# Side-chain replacements in a minibinder against an Arabidopsis Gnk2-homologous domain

The binder covered the N-terminal segment, neighboring strands and adjoining loops of the Gnk2-homologous domain of Arabidopsis thaliana putative cysteine-rich repeat secretory protein 23. This surface mixed aromatic, aliphatic and charged side chains, and the 64-residue binder met it with two helices and the long loop between them. All structures and outcomes here came from prediction, not measurement.

Target sequence: LPEQFLYFNAKDVSGDAKSFNEKTRTLLYKLKEKASSKENIPNKKNYLYATGEESLGKMKLYAMVQCTQDLSIKNCNVCLNWILGKLPKCCNDKQGGRFLSTSCNFRYELYLF

Starting binder: MSKKERLKRKLLKQLEKALLKLAKEEGLEKFEKERVGGIKIYVFTDTPVFSKIEREMWQKIEKV

A model of the two together, with the target as the first chain:
Amino acid sequence: LPEQFLYFNAKDVSGDAKSFNEKTRTLLYKLKEKASSKENIPNKKNYLYATGEESLGKMKLYAMVQCTQDLSIKNCNVCLNWILGKLPKCCNDKQGGRFLSTSCNFRYELYLF
Amino acid sequence: MSKKERLKRKLLKQLEKALLKLAKEEGLEKFEKERVGGIKIYVFTDTPVFSKIEREMWQKIEKV
């Protein structure tokens, strides 16, 4: 029984899709570390939540990760590792995507969302 | 499975259905339903249209 779904922006990146995939994955994993950092404080507004951006020449990549606030830091890291592992490693040429599960999600786009 | 987990799953399914309904109503590019490792995968021509409904539904999931 699927506990998650994902959807992509249909627009393809122009240029080097391999480099785009690598930069997208790198940014998302960096945000996972930030969102599940031991420096997070449960009462803080951005608990288990991180955003970031990366310049891609003429374009800018924007990304976000978040967990539901009922998760521990450890379980947020586990959840985000799990859904990030679903991102295709070789062949994702879409400009954006949103990956949703019951306890965590991530999103990336070439526009601020 | 806990009551909290069941509610989260129910809300996530409601979000999925709402996104599919919105895509049909807006005449967006045909989505493709595909199961790879048990994951449903969709492709839409305009994801900004979904931002409001996603935010509203995630806020409900987050409160569970």

Each round modified the best design so far, termed the reference. Residues belong to the binder unless assigned to the target.

## Round 1: I41V, E54A

I41 lay against target L6 and F8, while E54 hydrogen-bonded to target Y7 and paired with target R98 and R107. Under these replacements, predicted binding was essentially unaffected. V41 kept only target F8, and A54 lost the polar contacts. A new salt bridge from D46 to target R107 may have compensated.

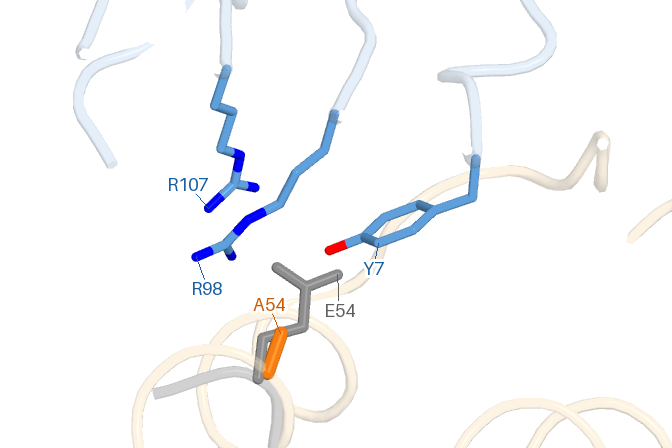
E54A near target Y7, R98 and R107, with the old side chain gray, the new orange and target residues blue. These views use one predicted model apiece and draw its polar contacts as dashes; the text follows the consensus of the predictions, so the two can differ.

## Round 2: G38R, I39R

G38 had no lasting contact, and I39 touched target Q4 and K86. The computed binding call was about level with the reference. R38 stayed free, while R39 also reached target L6 and F99, a gain perhaps offset by repulsion from target K86.

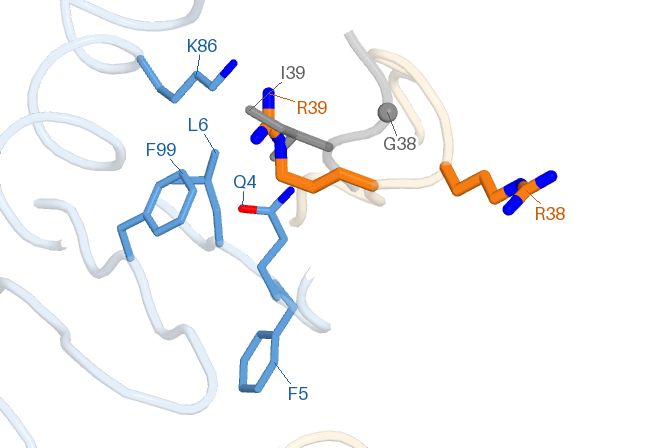
I39R and G38R with target Q4, L6, K86 and F99.

## Round 3: K8R, G37N

K8 hydrogen-bonded to target T68 and S103 and paired with target D70; G37 had no stable partner. Given these replacements, the variant was expected to surpass the reference in binding, and it became the new reference. R8 kept the salt bridge without those hydrogen bonds, and N37 grazed target K89. An added bridge from K4 to target D70 may have helped, but neither replacement could be credited alone.

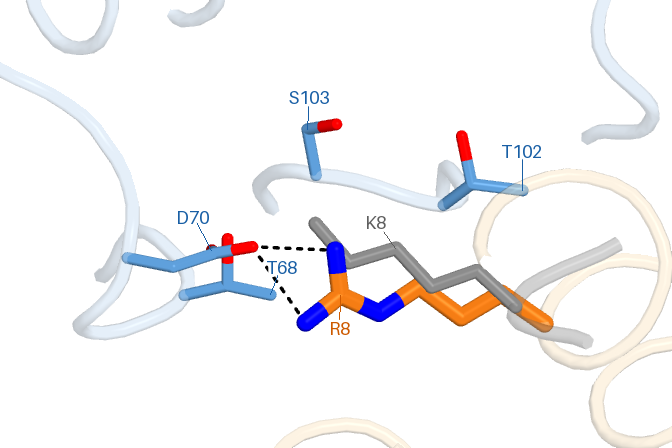
K8R with target T68, D70, T102 and S103.

## Round 4: I41V, R55E, E62Q

I41 touched target L6 and F8, R55 had no regular partner, and E62 contacted target T68 and Q69. Under these replacements, modelled binding was better, and all three were carried forward. Their contacts were unchanged and did not explain the gain, although V36 newly met target C90.

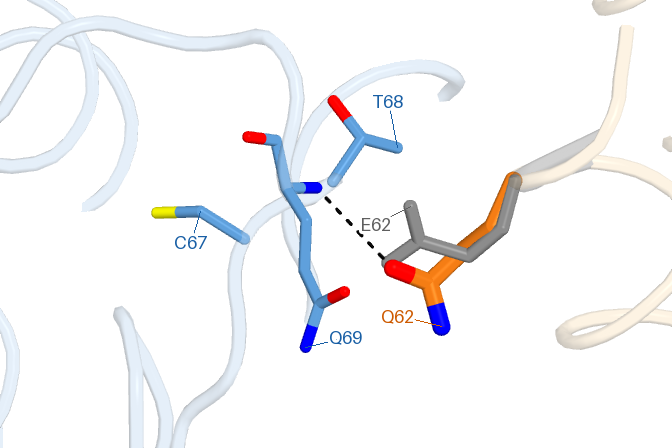
E62Q with target C67, T68 and Q69.

## Round 5: L19W, K30Y

L19 rested on target F5 and Y7, whereas K30 was unengaged. Predicted binding weakened slightly relative to the reference. Y30 remained unengaged, and W19 reached target L100 as L12 lost it, suggesting that the bulky indole crowded existing packing.

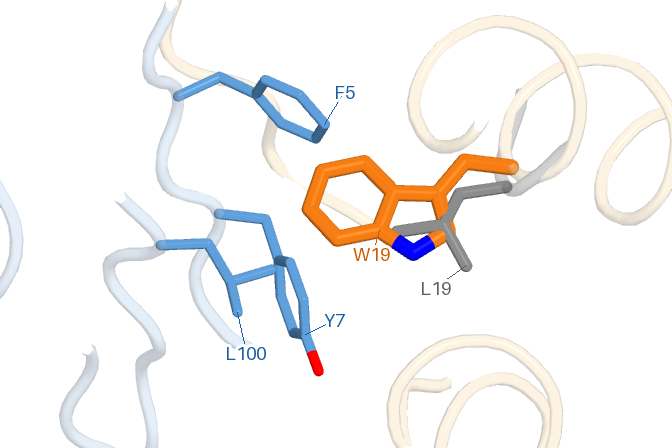
L19W with target F5, Y7 and L100.

## Round 6: K13N, K40W, W58H

K13 touched target E3, K40 paired backbones with target L6, and W58 covered target Q66, T68 and S103 to N105. Given these replacements, binding was expected to fall short of the reference. N13 moved to target L1 and P2, and W40 kept the pairing. H58 hydrogen-bonded to target R98 but packed only against target N105, so the smaller ring plausibly underfilled the site.

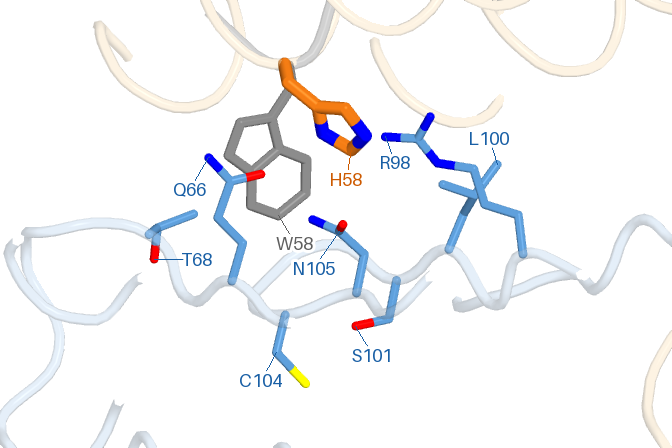
W58H with target Q66, T68, R98, C104 and N105.

## Round 7: R9L, V36F, F50I

R9 hydrogen-bonded to the target L1 backbone, V36 touched target C90, and F50 met target Y7. Under these replacements, predicted binding was probably worse. F36 switched to target K89, and I50 stayed on target Y7. L9 kept its packing, but its side chain could not donate a hydrogen bond, a possible cost.

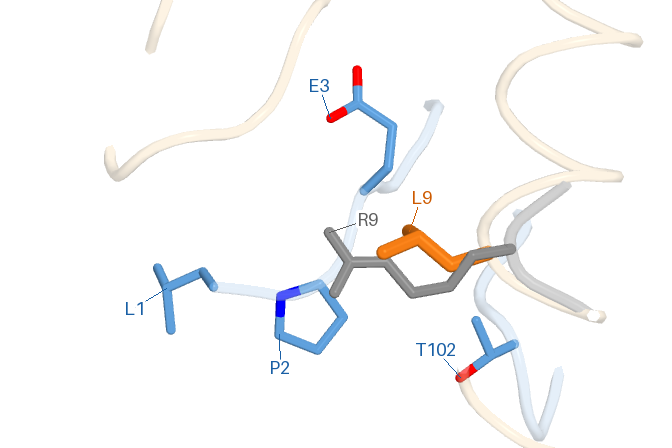
R9L with target L1, P2, E3 and T102.

## Round 8: E16A, Y42Q, F44S

E16 and Y42 touched target F5, F44 touched target Y7, and both aromatic residues paired backbones with the target strand. The computed call was weaker binding than the reference. The binder shifted: A16 met target L6, Q42 hydrogen-bonded to target N9, and S44 skimmed target K11. Losing packing and pairing at both loop positions may have been responsible.

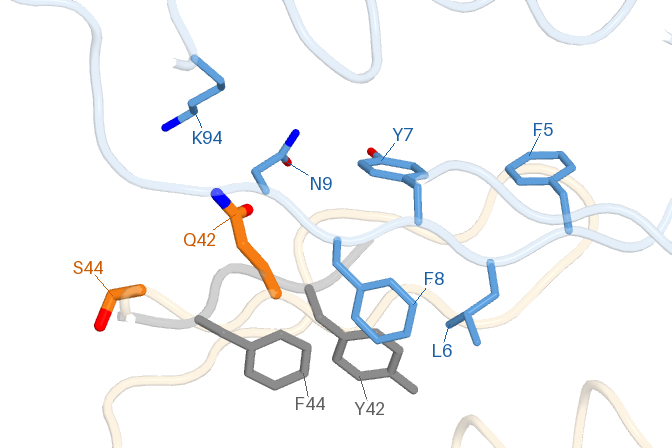
Y42Q and F44S with target F5 to N9.

## Round 9: L19V, T47V

L19 contacted target F5 and Y7, and T47 hydrogen-bonded to target R107, E109 and Y111. Given these replacements, the variant was expected to roughly equal the reference in binding. V19 kept only target F5. V47 lost the hydrogen bonds but still lay against target Y7 and N9, suggesting that those bonds added little.

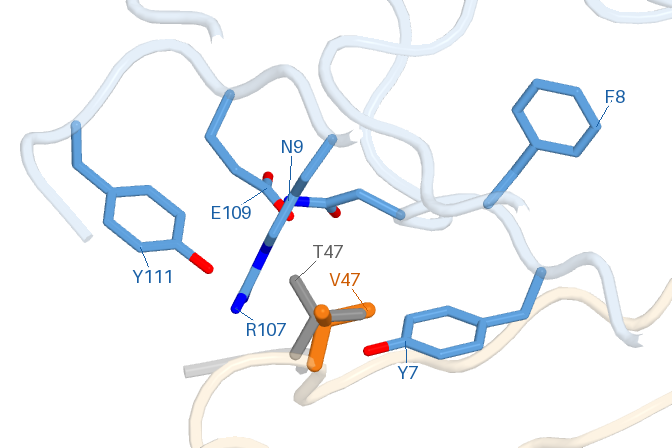
T47V with target Y7, N9, R107, E109 and Y111.

## Round 10: R8K, K30L, N37D

R8 paired with target D70, K30 lacked a partner, and N37 brushed target K86 and K89. Under these replacements, modelled binding was worse. K8 kept its salt bridge, L30 stayed free, and D37 paired with both target lysines. K4 lost its bridge to target D70, which, with the cost of desolvating aspartate, may have outweighed the new pairs.

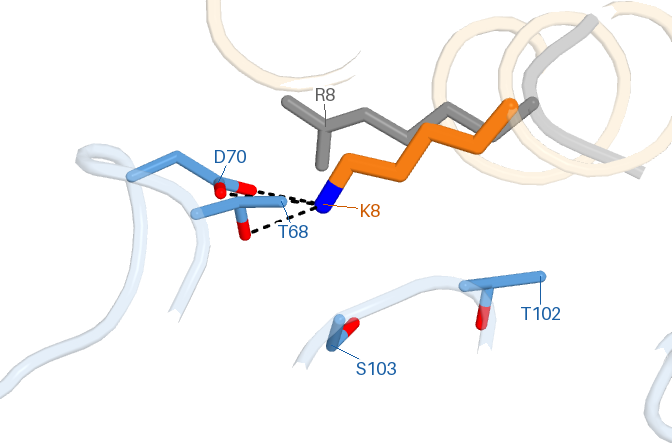
R8K with target T68, D70, T102 and S103.

## Round 11: R8K, L12Q

R8 bridged to target D70, and L12 nestled among target E3, F5 and L100 to T102. The predicted binding call was far weaker than the reference. K8 kept the bridge, while Q12 hydrogen-bonded to the target backbone at E3, L100 and T102. Burying a polar amide was a likely penalty, although R8K, shared with round 10, may have contributed.

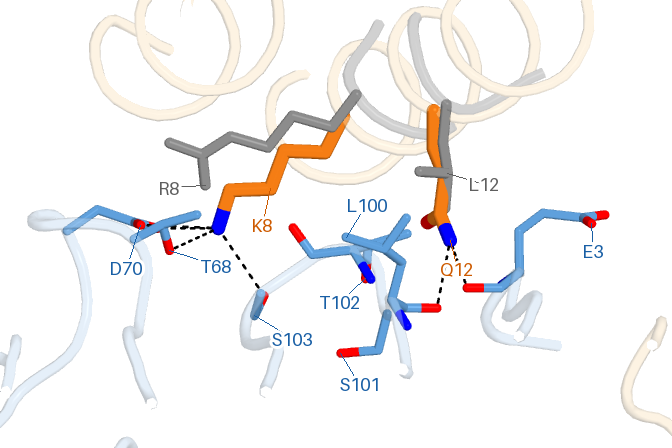
L12Q and R8K with target E3, D70, L100 and T102.

## Round 12: F44P, E54A

F44 paired backbones with target F8 and A10, E54 bridged to target R98 and R107, and both touched target Y7. Given these replacements, binding was expected to slightly surpass the reference, and both were adopted. The binder repositioned, with P44 grazing target A10 and K11 and A54 meeting target F8. Proline lacks a backbone NH and may have encouraged a different strand pairing, though its effect was not isolated.

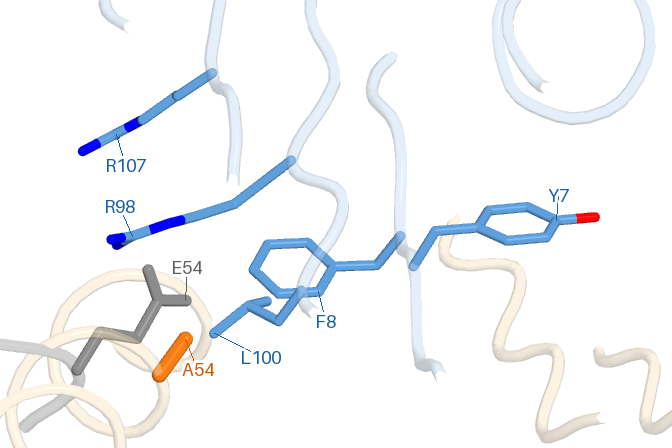
E54A with target Y7, F8, R98 and R107.

## Round 13: L12M, I39L

L12 touched target Q4, S101 and T102, while I39 paired backbones with target F5 and touched target L6. Under these replacements, computed binding was about the same. M12 contacted target F5, L6, L100 and S101, and L39 preserved the isoleucine's contacts. Retaining nonpolar character probably explained the tolerance.

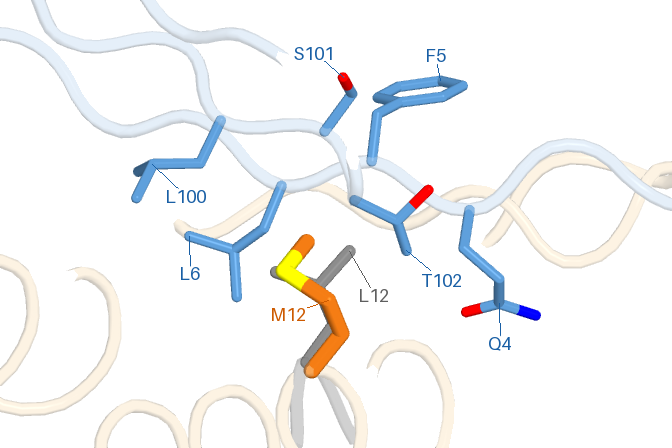
L12M with target Q4 to L6 and L100 to T102.

## Round 14: D46Y, S51D

D46 hydrogen-bonded to target Y111, and S51 to target R107. Predicted binding was essentially unchanged relative to the reference. Y46 lay along target F8 to A10. D51 bridged to target R107 and hydrogen-bonded to target Y111, gains possibly cancelled by repulsion from target E109.

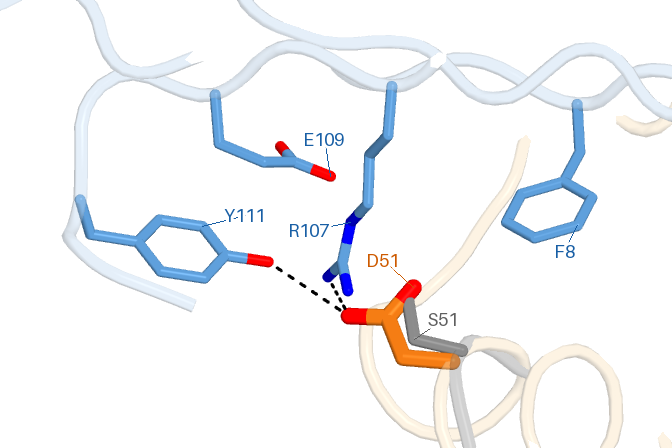
S51D with target R107, E109 and Y111.

## Round 15: K40Y, S51V, I61S

K40 rested on target Y7, S51 hydrogen-bonded to target R107, and I61 skimmed target T68, S101 and T102. Given these replacements, binding was expected to fall far short of the reference. Y40 added target F5 and K89, V51 touched target R107 without that hydrogen bond, and S61 remained peripheral. K4 lost its bridge to target D70, and E5 left target T102. These losses may have mattered but did not clearly explain so large a drop.

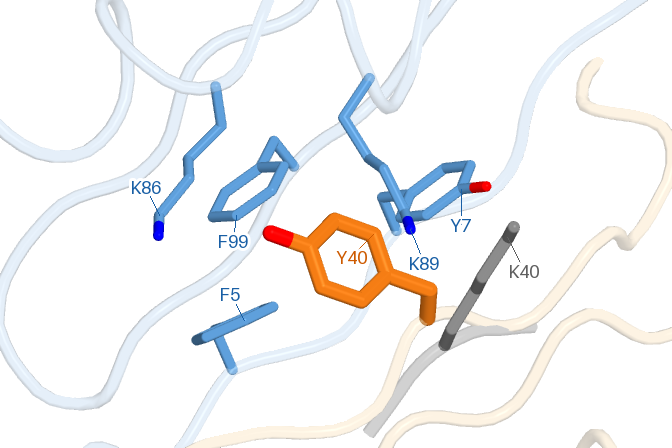
K40Y with target F5, Y7 and K89.

## Round 16: I39Y, A54I

I39 engaged target F5 and L6, and A54 touched target F8. Under these replacements, predicted binding was slightly worse. Y39 gave up backbone pairing and turned to target Q4. I54 added target R98 and L100 as W58 lost the latter and F50 lost target F8, suggesting competition for space.

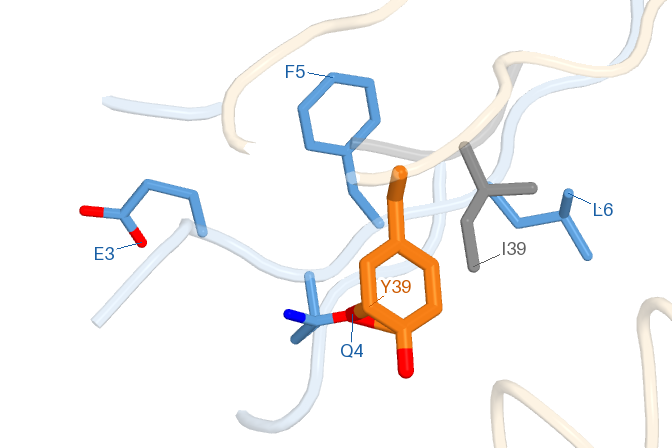
I39Y with target E3 to L6.

## The combination of K8R, G37N, I41V, F44P, E54A, R55E and E62Q

The round 12 design was the best overall. It was predicted to bind far better than the start, with moderate confidence in its interface.

Final binder: MSKKERLRRKLLKQLEKALLKLAKEEGLEKFEKERVNGIKVYVPTDTPVFSKIAEEMWQKIQKV

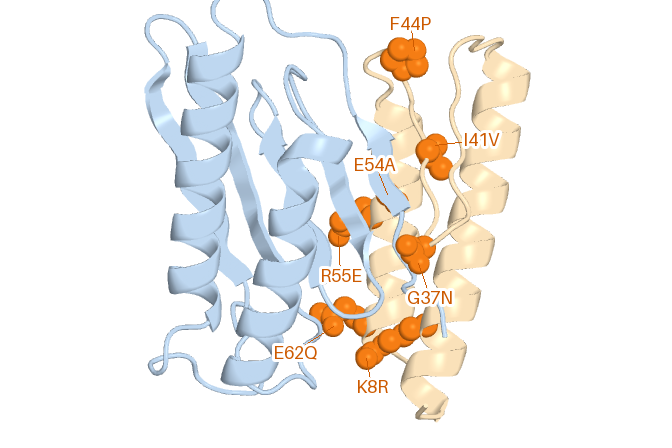
The final complex, with the target pale blue, the binder pale orange and side chains differing from the start as orange spheres.

## What the predictions favored

On the first helix, the predictions favored positive K4 and R8 beside target D70, and leucine or methionine at position 12 near target S101. L15 and L19 supplied aliphatic packing against target L6. In the loop, aliphatic residues at positions 39 and 41 suited backbone pairing with target F5 and Y7, in the arrangement seen with P44 and A54. On the second helix, F50 and the small A54 met target F8, serine or aspartate at position 51 engaged target R107, and the broad W58 ring covered the patch around target Q66 and C104.

Because replacements came in groups, these preferences remained inferences. The predictions argued against a polar residue at position 12, a smaller ring at 58, extra bulk at 19, 39 or 54, and small or polar residues at both 42 and 44. Added salt bridges or hydrogen bonds did not by themselves ensure better predicted binding.